Replacements in a nanobody against a putative pterin-4-alpha-carbinolamine dehydratase

The target, a putative pterin-4-alpha-carbinolamine dehydratase from Sphingomonadales: MVERLSELDRDEALDGLTEWDWDESRDAISRRFVFADFNEAFGFMTRVALLAEKADHHPEWSNVWNRVDIVLTTHDAGGLSARDIDMAEAIDALVG

The starting nanobody, numbered sequentially along the chain: QVQLVESGGGVVQTGDSLMLSCTVSGHTLSTLHAGWFRQTPRKQREFVAAILRINDETIYGNSVKGRFTVSRDNAKNMVYLRMNSLKPEDTAVYFCAVRSKSGGPLQSERAYDYWGQGTQVTVSS

Modelled complex:
Amino acid sequence: MVERLSELDRDEALDGLTEWDWDESRDAISRRFVFADFNEAFGFMTRVALLAEKADHHPEWSNVWNRVDIVLTTHDAGGLSARDIDMAEAIDALVG
Amino acid sequence: QVQLVESGGGVVQTGDSLMLSCTVSGHTLSTLHAGWFRQTPRKQREFVAAILRINDETIYGNSVKGRFTVSRDNAKNMVYLRMNSLKPEDTAVYFCAVRSKSGGPLQSERAYDYWGQGTQVTVSS
């Protein structure tokens, strides 16, 4: 069973995820990625999809042309969990 | 060989405006994406702004959005950064960068192939 992060653990984890914005109302984190074109954006999305399937943890996301918006939260936990933090770190590693 | 030279830096007061220029030589700017980054001694290089070759779409870092404007003049092979409402926290060395090849997101310094030497901007209180 995946638990929602405590306020302390959340704040500590978010200190390491400086590019992600925390949405308090949903207890979710989000990041917008902007690429040069659709080919780059879709290639990135394909890599994220493989990570998500391997982890069995899938983002809420959207793509418009060269932009990819990713939102991470854990519905079963009612907010952010360690799974979201792990996924955000993995995504950050893809872009370096 | 591609070279980028920033100019226009200096010492200004809080609330002032300043315009930085970046001269690109050795490559045609209209085929490039261009960006601005800044560096303070204690922090990693921070994304400031970018302008895409396609439709001149612009992207801004959260800390400068609404105050800074990136633009370019392809005929002069120059990239500009207009900085309004300057604050002491905007004090940094500002770097121009361009990218000709596919890569990561334009907010990432690793997406850029060529970099200038930087120009110092100092904002006094």
């Amino acid at each position: 069973m995946v638990e929602r992060l405590s306020e302390l653990d959340r704040d500590e984890a978010l200190d390491g995820l400086t590019e992600w914005d925390w949405d308090e109302s949903r207890d979710a984190i989000s990041r917008r990625f902007v690429f040069a074109d659709f080919n780059e954006a879709f290639g990135f999305m394909t890599r994220v999809a493989l990570l998500a399937e391997k982890a069995d943890h899938h983002p809420e996301w959207s793509n418009v042309w060269n932009r990819v918006d990713i939102v991470l939260t854990t519905h079963d936990a009612g907010g952010l969990s360690a799974r979201d933090i792990d996924m955000a770190e993995a995504i950050d590693a893809l872009v370096g | 060989q591609v070279q980028l030279v920033e100019s226009g830096g200096g010492v200004v007061q809080t609330g002032d405006s300043l315009m930085l220029s970046c001269t690109v030589s050795g490559h045609t700017l209209s085929t490039l994406h261009a960006g601005w980054f800044r560096q303070t001694p204690r922090k990693q290089r921070e994304f400031v702004a970018a302008i895409l070759r396609i439709n001149d779409e612009t992207i801004y870092g959260n800390s400068v959005k609404g105050r800074f404007t990136v633009s370019r003049d392809n005929a002069k092979n120059m990239v500009y950064l207009r900085m309004n409402s300057l604050k002491p926290e905007d004090t940094a060395v500002y770097f121009c960068a361009v990218r000709s090849k596919s890569g990561g997101p334009l907010q990432s310094e690793r997406a850029y192939d060529y970099w200038g030497q930087g120009t110092q901007v100092t904002v006094s209180s």

Every structure and outcome here comes from computation, not from measurement.

Is the S102→G variant predicted to gain or lose affinity for the target?

Result: Likely to gain. In the binder's CDR3, S102 rests against the target's helical E40. Glycine only grazes it, and neighbouring G103 loses its backbone hydrogen bond to E40. These contacts do not explain the gain, though glycine may let the loop bend more comfortably. The variant becomes the parent sequence, against which the next step is judged.

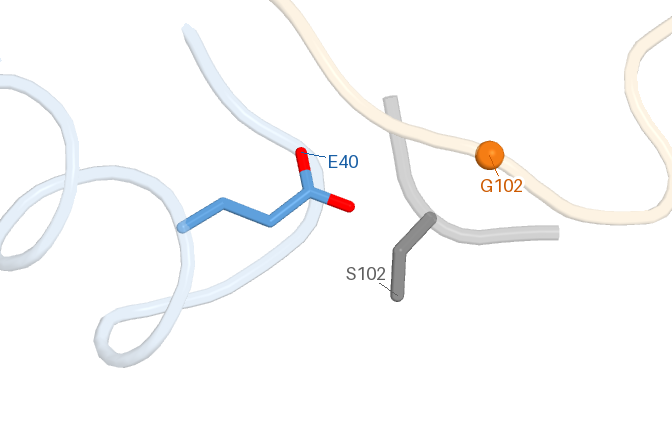
S102→G beside target E40, with the old side chain gray, the new one orange and target residues blue. Dashes in these pictures mark polar contacts in a single prediction; the description keeps to bonds found in a majority of the models.

Should I expect S108→G + E109→P + R110→Y to boost binding?

Result: Yes, a boost is predicted. This CDR3 stretch faces the end of the target chain. P109 packs against target G96, where glutamate had no stable contact, and Y110 lies on G96 as arginine did. G108, like serine, only brushes target V95. In the framework, N62 gains hydrogen bonds to target T18 and E19, although E46 nears the like-charged E19. Binder E57 loses its hydrogen bond to target N66, and Q107 its packing on target V34. Proline may steady the loop, but no single replacement can take the credit. All three carry forward.

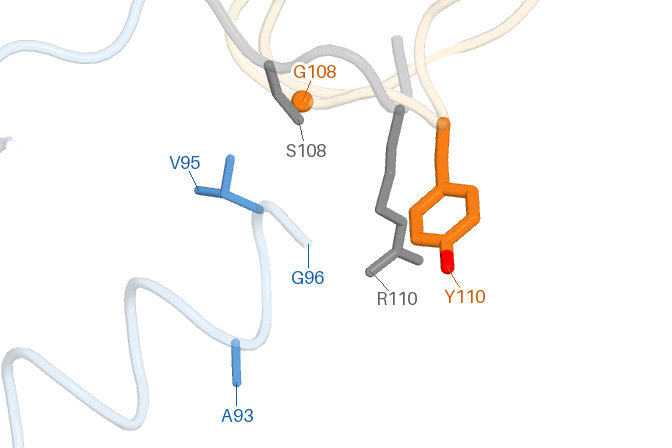
R110→Y and S108→G near target A93, V95 and G96.

Is L106→I predicted to weaken binding?

Result: Yes, it is. L106 in CDR3 makes a backbone-to-backbone hydrogen bond with V34 on a target strand and leans on target F35. Isoleucine keeps both, so the contacts leave the decline unexplained. Branching next to the backbone may fit less well here. Leucine stays.

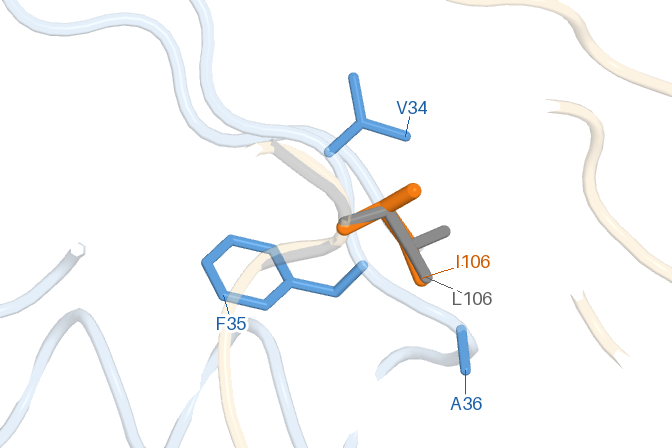
L106→I with target V34, F35 and A36.

Does Q107→L weaken or strengthen predicted binding?

Result: It weakens it greatly. Q107 in CDR3 hydrogen-bonds to the backbone of target R32 and V34, whereas the leucine variant has no reliably modelled complex. Leucine lacks an amide to pair with the strand's polar edge, which probably accounts for the loss. Glutamine is retained.

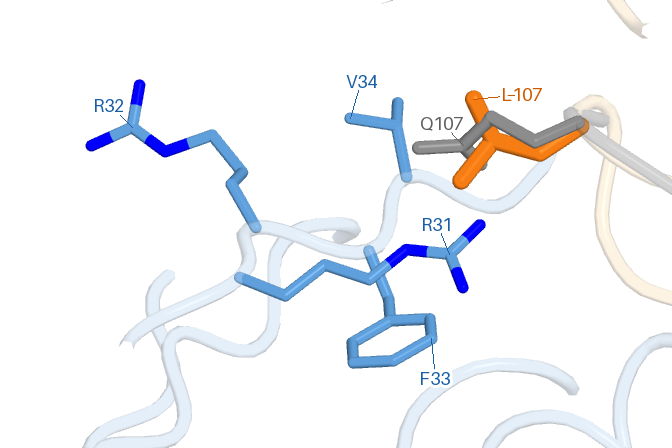
Q107→L with target R31, R32, F33 and V34.

Is computed affinity likely to rise or fall with P105→M?

Result: Likely to fall steeply. P105 in CDR3 nestles against target F35 and V95, and with methionine the binder cannot be placed with confidence. Both residues are nonpolar, so proline's compact shape and restrained backbone may be what matters. The parent sequence is unchanged.

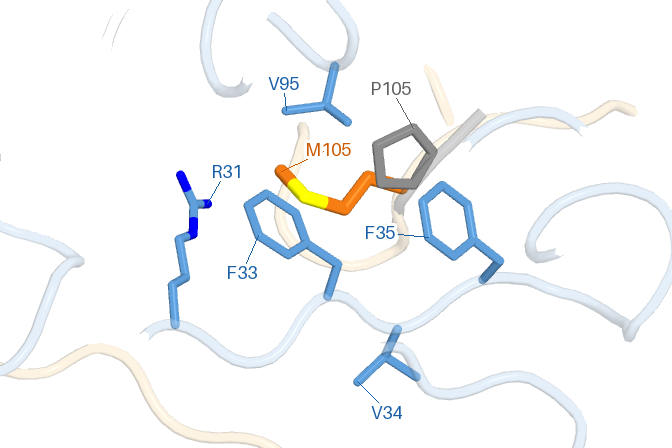
P105→M among target R31, F33, V34, F35 and V95.

Should I expect tighter binding from I59→V?

Result: Yes, tighter binding is predicted. This CDR2 position packs against target V34 with either side chain. With valine, binder E57 regains its hydrogen bond to target N66, and Q107 settles against target F33. Trimming one carbon may let the surfaces sit closer. V59 joins the parent sequence.

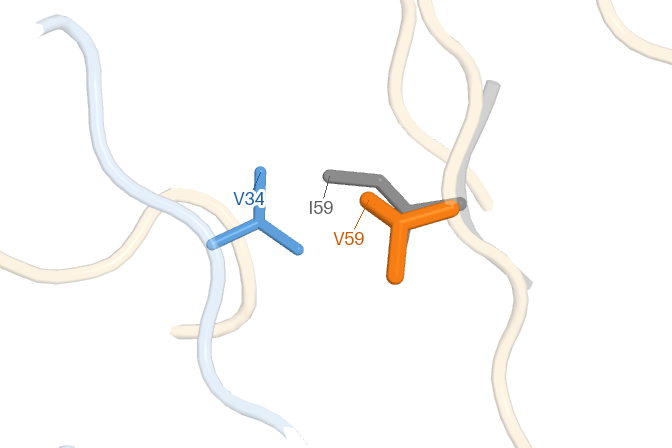
I59→V against target V34.

Does E57→N weaken binding in the prediction?

Result: Yes, severely. E57 in CDR2 hydrogen-bonds to target N66 and forms a salt bridge with target R67. The variant yields no trustworthy bound structure. Asparagine can hydrogen-bond but is shorter and neutral, suggesting that reach, charge or both are needed. Glutamate stays.

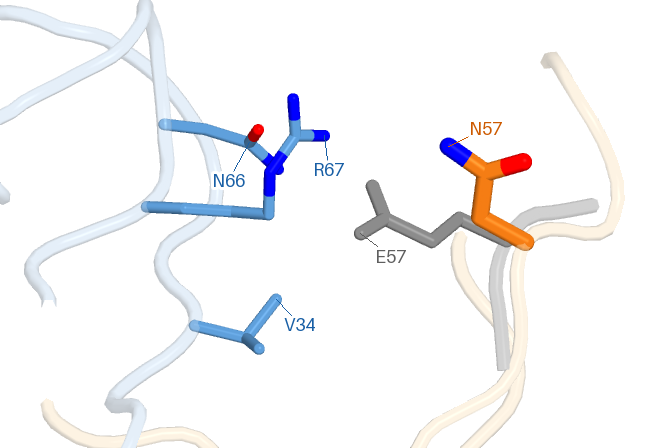
E57→N overlaid on the parent's pose, with target V34, N66 and R67.

Is R99→M + L106→G expected to weaken or strengthen binding?

Result: To weaken it sharply. In the parent's CDR3, R99 forms a salt bridge with target E40, while L106 bonds to the backbone of target V34 and covers F35. No dependable pose remains. Methionine removes the charge and glycine the nonpolar packing, so either could be responsible. Neither is kept.

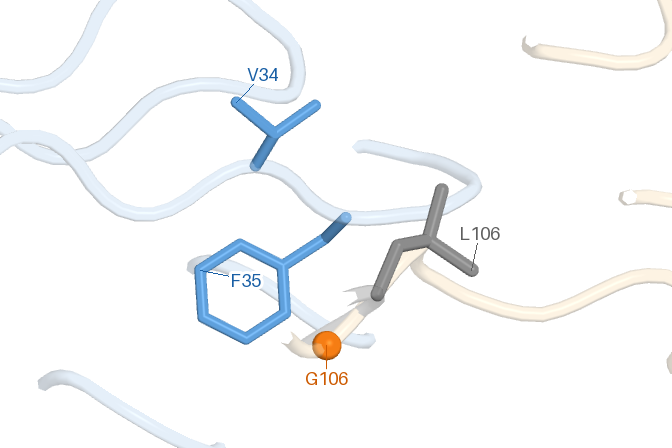
L106→G overlaid on the parent's pose, with target V34 and F35.

Is the P105→V variant predicted to gain or lose affinity?

Result: Likely to lose. Valine keeps proline's contacts with target F35 and V95 and adds F33 and F44, while binder Q107 picks up target V34. Touching more residues is therefore not enough. As with methionine, the missing ring may leave CDR3 less well shaped for the site. Proline remains.

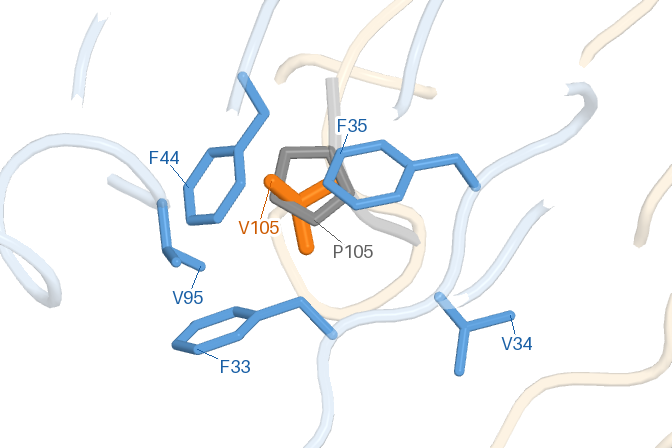
P105→V among target F33, V34, F35, F44 and V95.

Should I expect L52→Y + G103→T + G104→E to improve binding?

Result: No, expect a large decline. L52 in CDR2 sits on target V34. In CDR3, both glycines skim target E40, and G104 also skims F35. The variant's placement is uncertain. Tyrosine may crowd V34, and glutamate may be repelled by E40, but the effects cannot be separated. All three are dropped.

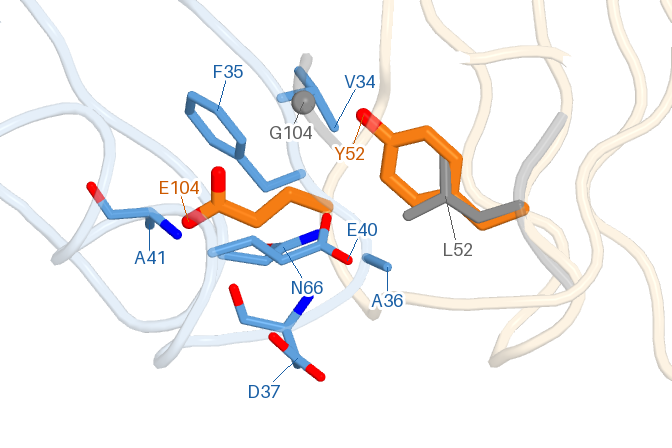
L52→Y and G104→E overlaid on the parent's pose, near target V34, F35, A36 and E40.

Is G103→L predicted to weaken binding?

Result: No, predicted binding looks about the same. Leucine, like glycine, makes only glancing contact with target E40, so this CDR3 position seems to have room for a side chain without profiting from it. The parent sequence keeps glycine.

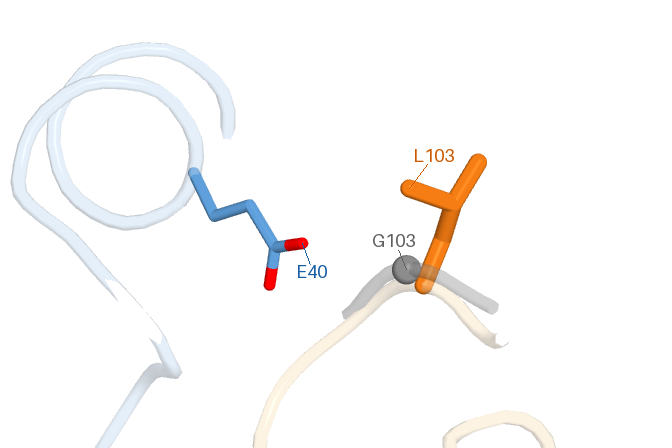
G103→L near target E40.

Does E57→D + V59→W + G108→F weaken or strengthen modelled binding?

Result: It weakens it substantially. The parent's E57 engages target N66 and R67, V59 rests on target V34, and G108 lies just beside target V95. The variant gives no convincing complex. Aspartate keeps the charge with less reach, and the two aromatic rings may not fit, though none is tested alone. The parent sequence stands.

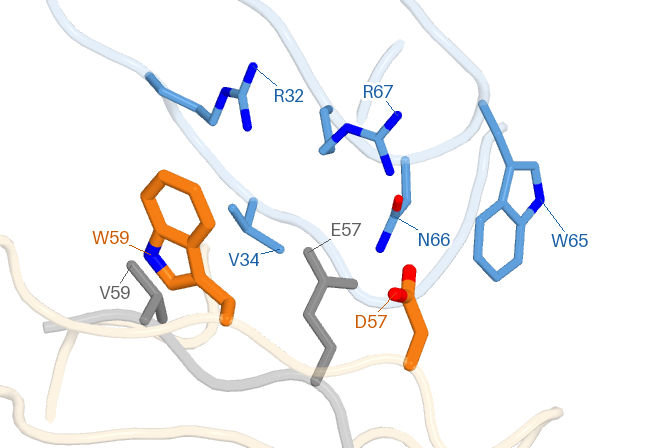
E57→D and V59→W with target R32, V34, W65, N66 and R67.

Is R53→K + A111→G predicted to raise or lower affinity?

Result: Predicted to raise it. Neither position 53 in CDR2 nor 111 in CDR3 touches the target consistently, before or after. Yet the backbones of binder G103 and G104 now hydrogen-bond to target E40, and Y110 extends onto target V95, while R99 gives up its salt bridge with E40. The effect appears indirect, perhaps a resettling of CDR3. Both replacements carry forward.

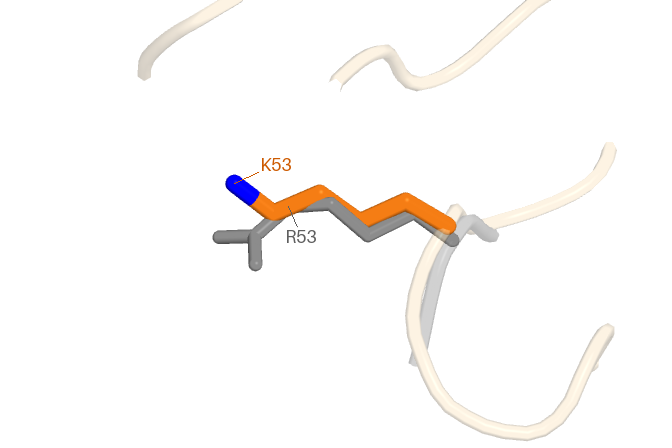
R53→K, with no target residue close enough to be drawn.

Should I expect a boost from G102→N + G103→I + G108→L?

Result: No, expect a steep decline. Where G102 hardly met the target, asparagine packs on A36 and hydrogen-bonds to D37, and L108 firms up the contact with target V95. However, I103 loses glycine's backbone bond to target E40. Binder L52 shifts from target V34 to A36, N62 loses its bond to target T18, and K65 approaches the like-charged target R32. Filling three glycine positions together may displace the binder. None is adopted.

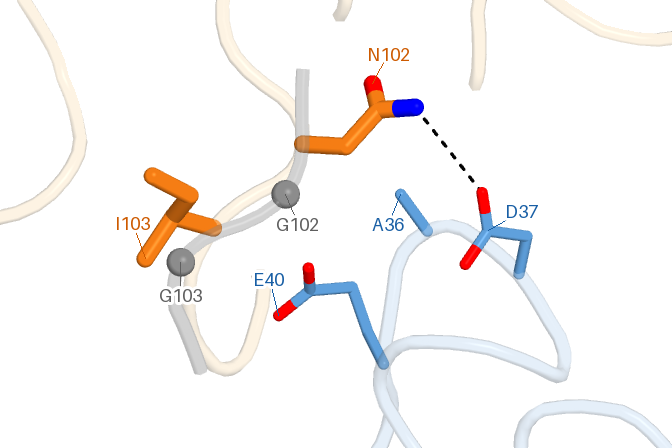
G102→N and G103→I near target A36, D37 and E40.

Is E57→L + G102→Y + Y110→S expected to weaken binding?

Result: Yes, by a wide margin. In the parent sequence, E57 bonds to target N66, G102 grazes target E40, and Y110 covers target V95 and G96. The variant has no reliable pose. Losing a hydrogen bond, adding bulk and removing an aromatic face could each contribute. The set is discarded.

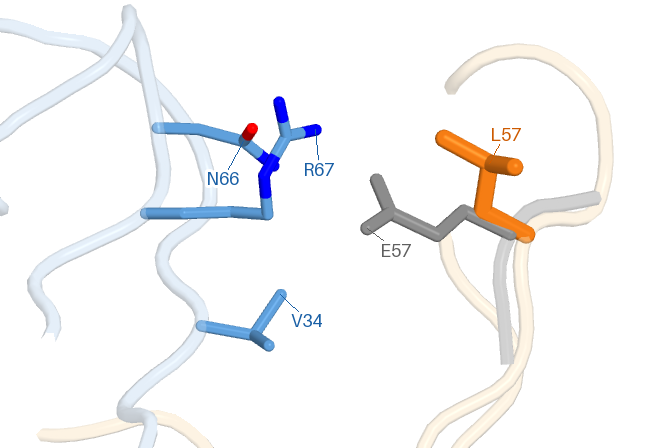
E57→L overlaid on the parent's pose, with target V34, N66 and R67.

Does E57→L alone weaken or strengthen predicted binding?

Result: It weakens it greatly, again leaving the bound structure uncertain. Leucine's side chain cannot make glutamate's hydrogen bond to target N66. This replacement is enough to account for the previous step's loss, so that step says little about Y102 or S110. Glutamate stays.

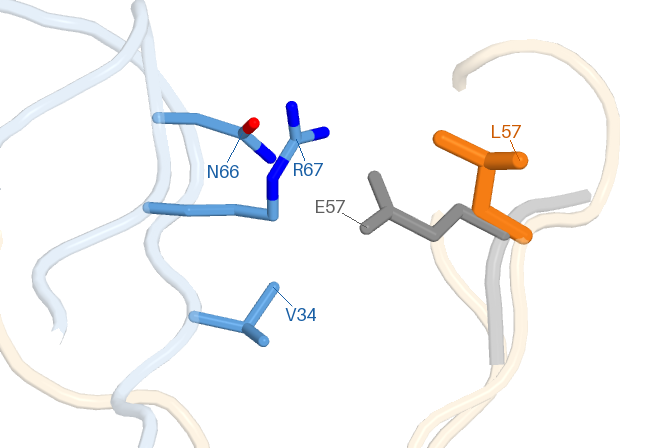
The single replacement E57→L overlaid on the parent's pose, beside target V34, N66 and R67.

The best design overall carries R53→K + I59→V + S102→G + S108→G + E109→P + R110→Y + A111→G. It is predicted to bind far better than the start, with a confidently modelled interface.

Its sequence: QVQLVESGGGVVQTGDSLMLSCTVSGHTLSTLHAGWFRQTPRKQREFVAAILKINDETVYGNSVKGRFTVSRDNAKNMVYLRMNSLKPEDTAVYFCAVRSKGGGPLQGPYGYDYWGQGTQVTVSS

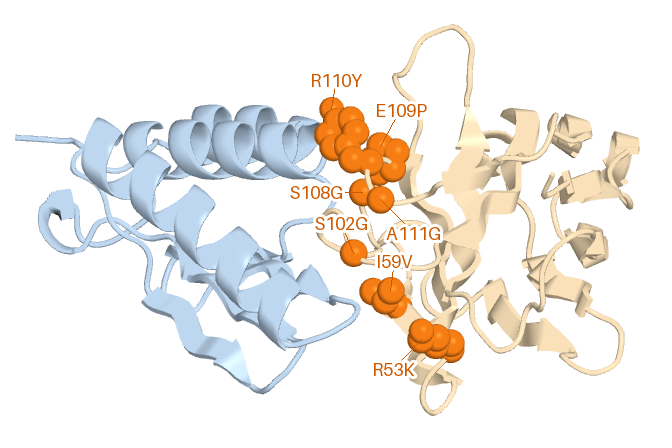
The final complex, with the target pale blue, the binder pale orange and side chains that differ from the start as orange spheres.

What does this target want from a binder?

The predictions favor a CDR3 fitted along the target's R32 to F35 stretch. That means proline at 105 against target F33, F35 and V95, leucine at 106 pairing its backbone with V34, and glutamine at 107 bonding to the strand's edge. In CDR2, they favor glutamate at 57 reaching target N66, and modest nonpolar side chains, L52 and V59, on target V34. Around this core, binder G103 and G104 offer their backbones to target E40, P109 and Y110 cover the end of the target chain, and framework N62 bonds to target T18, E19 and D21.

The predictions argue against replacing P105, L106, Q107 or E57, even with similar residues, and against filling several CDR3 glycine positions at once. Extra contacts alone do not ensure a better predicted fit, and smaller side chains can improve it.